A tryptophan sits on a loop between two strands of this chalcone isomerase domain-containing protein from Flavobacterium columnare, at a site that also takes in a lysine-rich helical surface. The binder was a helical miniprotein of 63 residues. Every structure and effect on binding described here came from a prediction model, so each is a plausible guess and none was measured.

Target sequence: MSNAQTQFETDGVIVPRTIEVNGGKKIQLNGFGTRSKAWVDVYVQALYLTALSQDSQIIMDSETDMAIRIEIISKMVTSRKLTNAMEKGFEKSCGERLNVMMSKINQFKALLSDEIVKGDVYILSYNPKDETISVTKNDKLKGKVEGKDFKKALFGIWLSQEPADEDLKNELLGRH

Starting binder: MSEKLREFLKDPQYADLFPTVRREVARDDFGEDDLDLFRVSVGGDREKAALMVEFYRVLKAAQ

The two are predicted to dock like this:
Amino acid sequence: MSNAQTQFETDGVIVPRTIEVNGGKKIQLNGFGTRSKAWVDVYVQALYLTALSQDSQIIMDSETDMAIRIEIISKMVTSRKLTNAMEKGFEKSCGERLNVMMSKINQFKALLSDEIVKGDVYILSYNPKDETISVTKNDKLKGKVEGKDFKKALFGIWLSQEPADEDLKNELLGRH
Amino acid sequence: MSEKLREFLKDPQYADLFPTVRREVARDDFGEDDLDLFRVSVGGDREKAALMVEFYRVLKAAQ
């Protein structure tokens, strides 16, 4: 059964209005946009929430099912470049807490170690029941990282006061 | 800076690129791992990409 406007398209990427995570939980698109590095578009990102919000701190603190969907759109992206970018994002997101988070950050980076090709899709989903982030690549579970503190640090890469990309943050929050 | 770079910086084909490069190089998250992106900015031209890397180094030295 097809619903009217069940998806969007940007930069050749289909962005579904809903996704299923955490054993069948349907969550809704809050916003989406393109991550650019200088003059190169790197990936399309979508933020999915149980309760839609434009407040980044509420989202980061929330104990609800939520997820980030990332589809790689550039052939220039490698595992090393993506993990280096994530680590720099964690540095800004964690601030003074970076050292206590490094073990979990390293676990997360290891889950992104496989070769990356254009079109690869990552889903990073938070399950509030066990307080874990699950990392899925092309519908295959790569692993999980425990902790609400890690979830806040991870989402903070894009939603904190020093986001990876200010325009993308606004797009994820559904701001015009 | 080299004479080739001085001539390249006057090329009107890329005049809109140079202010963007100055802005992006000034960011704290642009560094050595991003230099291969210059090939995209000049349409894959290897010589022009090398000139952009030289421009990057001039800009970094001035910071």

Each step mutated the best design so far, called the reference, and was compared with it. The model could not place the starting binder on the target with confidence.

The first step, P19E, was predicted to be advantageous and became the reference. The new glutamate, in the binder's second helix, made no lasting contact with the target. Proline cannot donate a backbone hydrogen bond, so removing it may have steadied the helix.

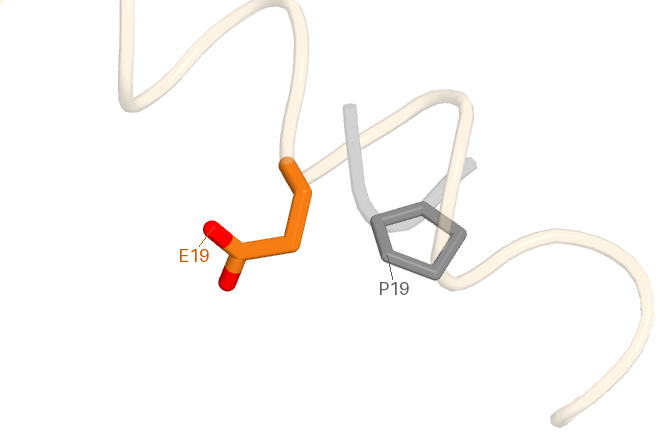
P19E, with no target residue near enough to draw; close-ups show the old side chain in gray, the new in orange and target residues in blue. These views use one predicted model apiece and draw its polar contacts as dashes; a bond that most other predictions lack is treated as absent in the text.

D34E+Y56F made binding much more likely, by the model, and both mutations were carried forward. The longer E34, in a binder loop, kept the salt bridge to the target's K37 and also packed against it. Position 56, in the fourth helix, had no stable target contact either way. Elsewhere, binder T20 lost its contacts with the target's A38 and W39, while Y14 and D16 settled against W39 and L17 against A38. The gain could not be assigned to either mutation alone.

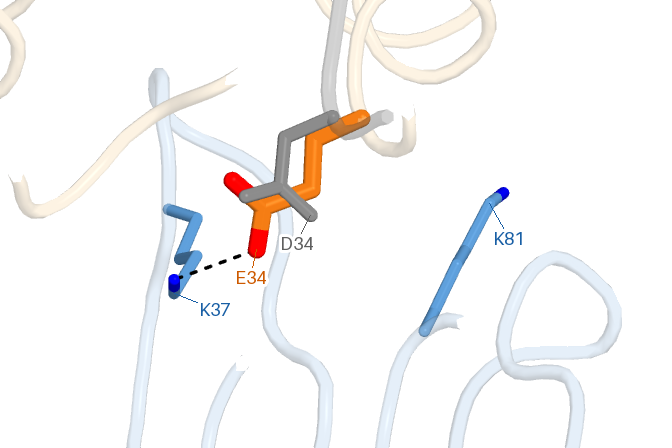
D34E beside target K37 and K81.

D16W was predicted to be severely damaging. The aspartate, in the second helix, had lain against the target's W39, and with tryptophan there the model found no reliable binding mode. A second large ring may simply not have fitted.

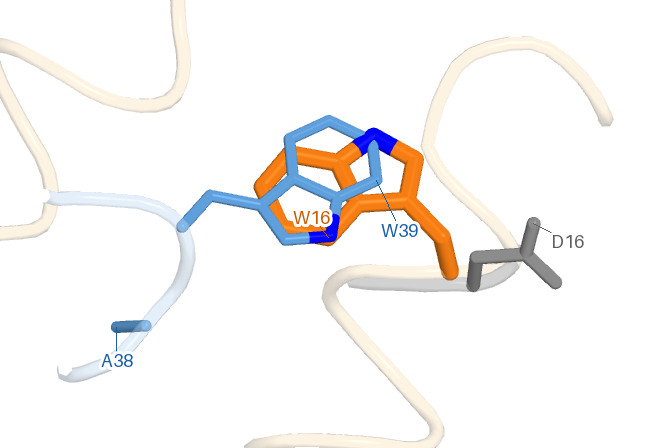
D16W laid onto the reference pose, with target A38 and W39.

With D28E, the design was far less likely to bind, by the model, and its placement became uncertain. D28, in a binder loop, had packed and formed a salt bridge with the target's K88, close to the like-charged E91. The charge was unchanged, so the extra methylene perhaps misplaced the carboxylate or disturbed the loop.

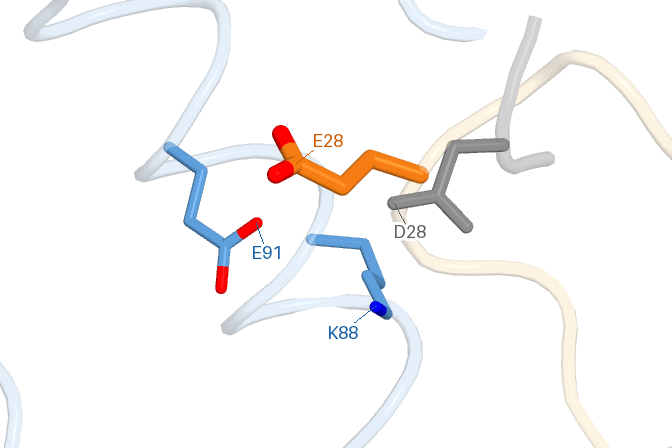
D28E laid onto the reference pose, with target K88 and E91.

L37R was also predicted to be very damaging. The leucine, in the third helix, had rested on the target's V40 and M76, and no convincing complex formed without it. Burying a charge against these nonpolar side chains would presumably be costly.

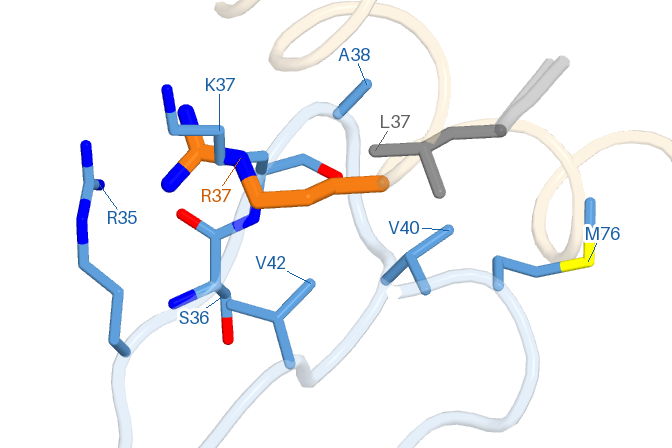
L37R laid onto the reference pose, among target residues including K37, V40 and M76.

L17R sharply lowered the modelled likelihood of binding. From the second helix, L17 had covered the target's A38 and W39, whereas the arginine variant could not be docked with confidence. A methyl group and an indole ring probably suited leucine better than a long, charged side chain.

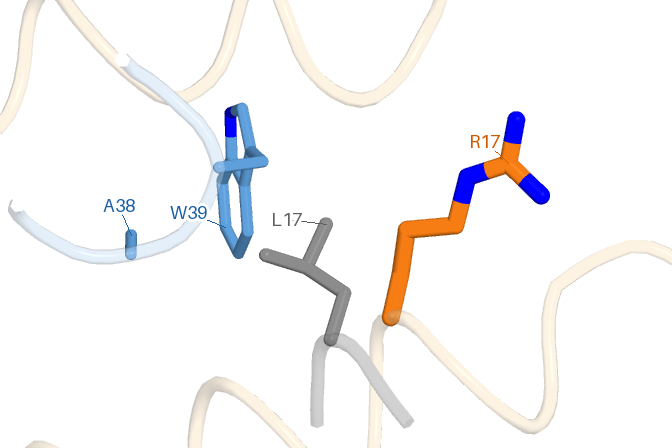
L17R next to target A38 and W39.

E34D+S41A was predicted to be strongly damaging. D34 still packed and paired with the target's K37. In the third helix, A41 touched the target's W39 but could not make the serine's hydrogen bond to the A38 backbone. Binder D29 also lost its salt bridge to K37, although R27 and D28 were no longer near the like charges of target K92 and E91. The missing hydrogen bond was a plausible cause, but the shorter acid could also have contributed.

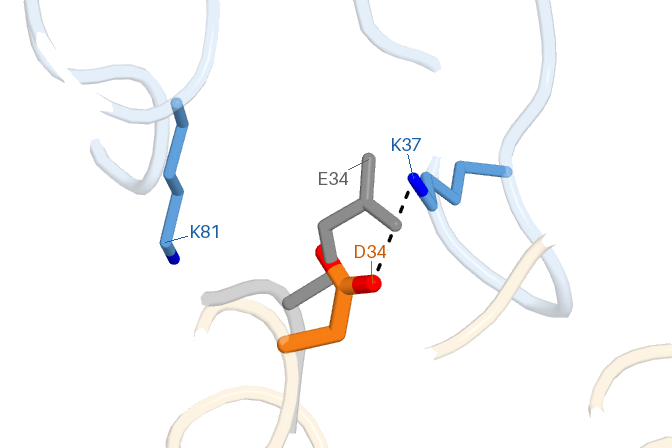
E34D beside target K37 and K81.

R27K left the design much less likely to bind, by the model. R27, in the second helix, had made a backbone hydrogen bond with the target's K92, despite their like charges, and another hydrogen bond to the backbone of P163. Lysine gave no dependable pose, suggesting that the reach and multiple donors of arginine mattered more than its charge.

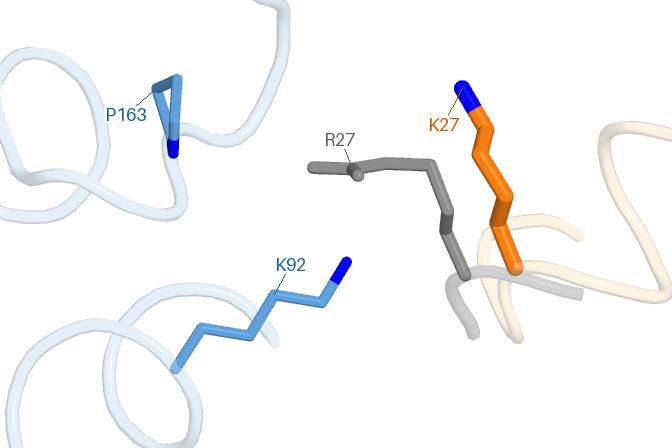
R27K with target K92 and P163.

For S41N, the prediction was again severely damaging. The serine's hydrogen bond to the target's A38 backbone gave way to an unresolved binding mode. Asparagine can also donate hydrogen bonds, so its size or geometry was the likelier problem.

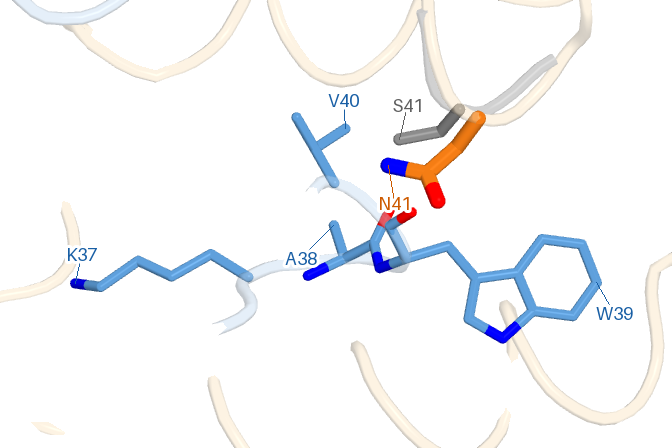
S41N laid onto the reference pose, with target K37, A38, W39 and V40.

E24L was predicted to do major damage. This second-helix glutamate had leaned on the target's K37 and hydrogen-bonded to the backbone of A38. Leucine cannot form that bond, which may be why the model no longer settled on a complex.

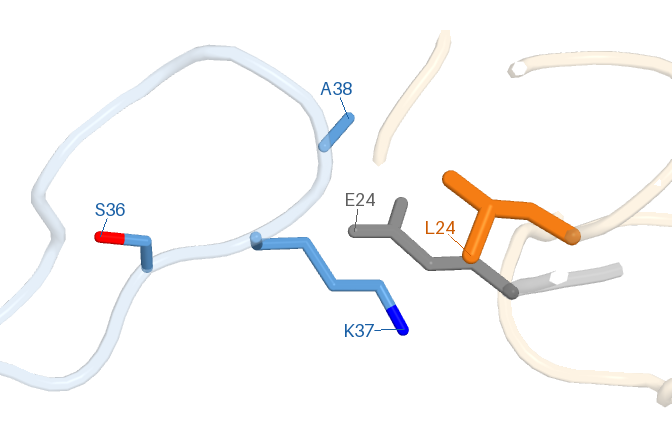
E24L near target S36, K37 and A38.

L17A made binding far less likely, by the model, and left no trustworthy pose. Alanine was nonpolar but probably too short to cover the target's A38 and W39. Together with L17R, this suggested a need for both bulk and hydrophobicity.

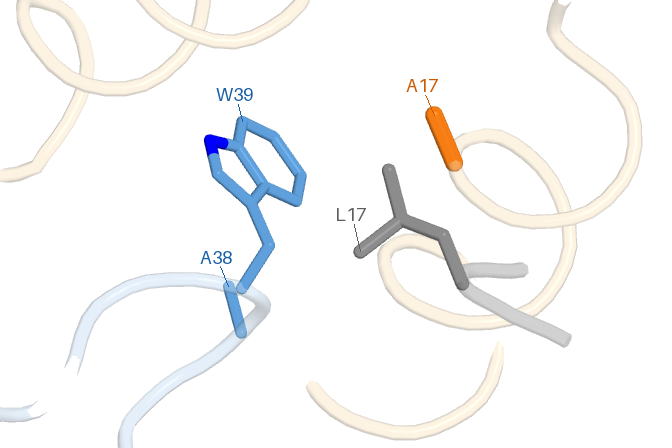
L17A next to target A38 and W39.

D28E+D33S was predicted to be highly damaging. Besides D28's pairing with the target's K88, the reference had loop residue D33 packed in a salt bridge with target R80 and hydrogen-bonded to N84. The variant could not be placed reliably, but D28E had done that alone, so little could be learned about the serine.

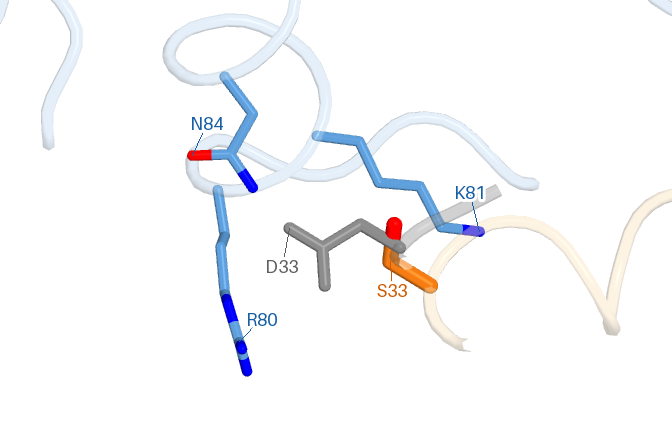
D33S with target R80, K81 and N84.

With V40S, modelled binding became much less likely. The binder's V40, in the third helix, had packed against the target's own V40. A small hydroxyl side chain presumably left that nonpolar contact unfilled, and the docking became doubtful.

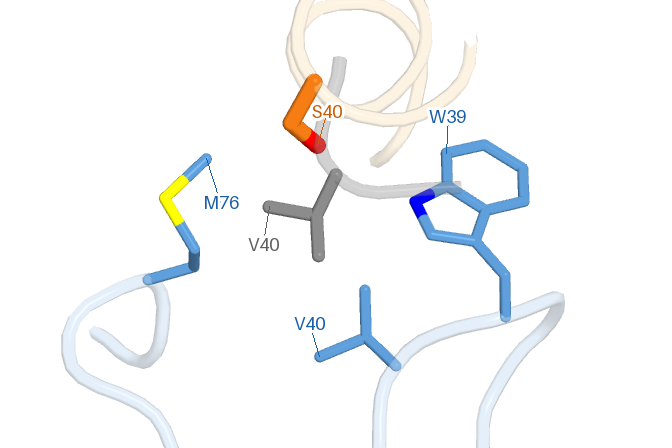
Binder V40S facing target W39, V40 and M76.

L17Y+D33E was predicted to be very damaging as well. It replaced the leucine on the target's A38 and W39 and lengthened the acid at R80 and N84, and no clear arrangement emerged. Tyrosine may have been too large, given how sensitive position 17 had been, but the two effects were not separated.

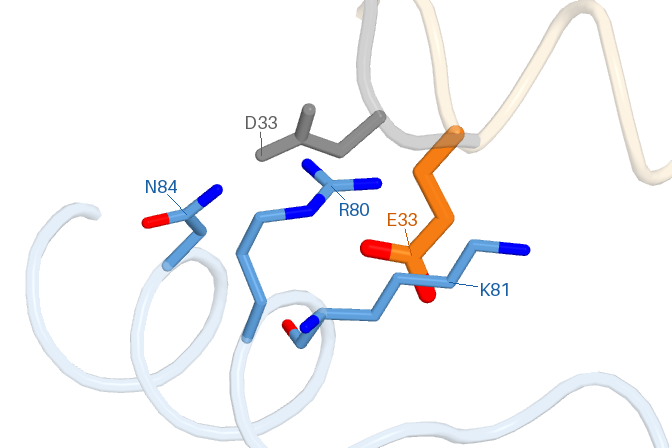
D33E with target R80, K81 and N84.

D16I+L17R was far less likely to bind than the reference, by the model. Both original residues had touched the target's W39, and the variant had no credible pose. L17R had already been enough for that, so the effect of isoleucine remained unknown.

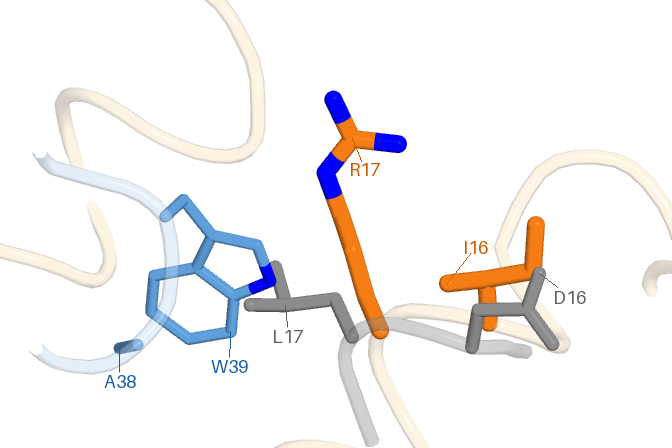
D16I+L17R beside target A38 and W39.

R39L was predicted to be strongly damaging. This third-helix arginine had only grazed the target's M76, yet the leucine variant could not be positioned with any certainty. So faint a contact did not explain the result.

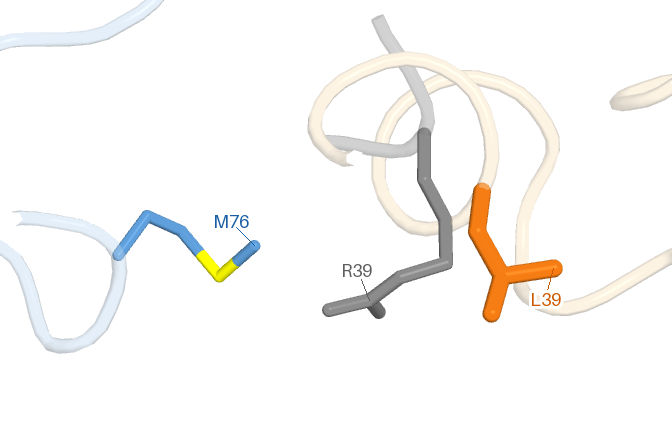
R39L near target M76.

D33N was predicted to be advantageous and became the reference. The aspartate's salt bridge to the target's R80 and hydrogen bond to N84 disappeared, and the neutral asparagine only brushed R80, K81 and N84. Binder D29 also lost its salt bridge to K37. These losses did not account for the gain, but they suggested that position 33 needed no charge.

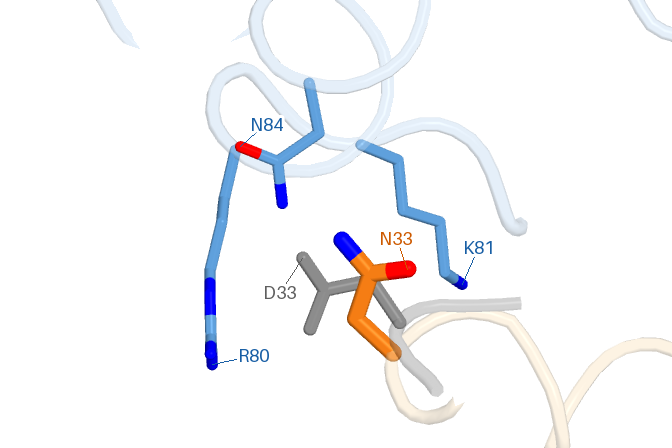
D33N with target R80, K81 and N84.

The best design overall carried P19E+D33N+D34E+Y56F. By the model, it was far more likely to bind than the starting design, and its interface was confidently predicted.

Final binder: MSEKLREFLKDPQYADLFETVRREVARDDFGENELDLFRVSVGGDREKAALMVEFFRVLKAAQ

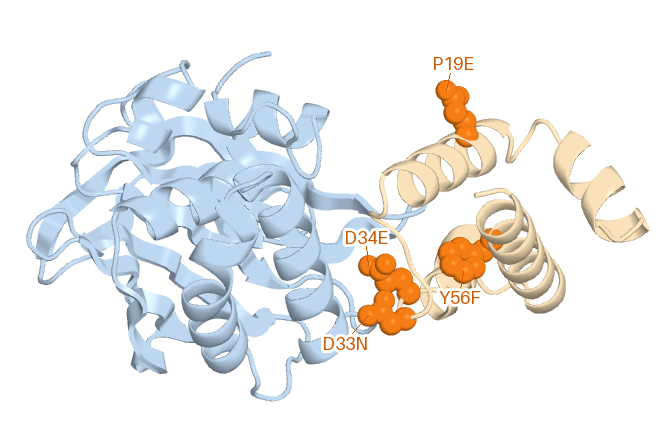
The final complex, with the target in pale blue, the binder in pale orange and the side chains that differ from the start as orange spheres.

For this target, the predictions favored a close nonpolar fit around A38 and W39. Binder L17 covered both, with Y14 and D16 on W39 and V21, F30 and F38 on A38. Leucine was preferred at 17 over alanine or arginine, and aspartate at 16 over tryptophan. The target's V40 and M76 likewise called for aliphatic side chains, supplied by binder L37 and V40.

Around that core, the model favored precisely sized polar groups: binder E24 and S41 for the A38 backbone, and R27 for the P163 backbone. Acids met the target's basic residues, with D28 at K88, E34 at K37, D29 at R35 and D36 at K81, although the last two acids were never varied. Neutral asparagine was preferred at 33, beside the target's R80. In the binder's helices, the predictions also favored glutamate over proline at 19 and keeping R39. The changes to avoid, by the model, were charged or polar replacements at the nonpolar contacts, and even conservative swaps at binder positions 27, 28 and 41.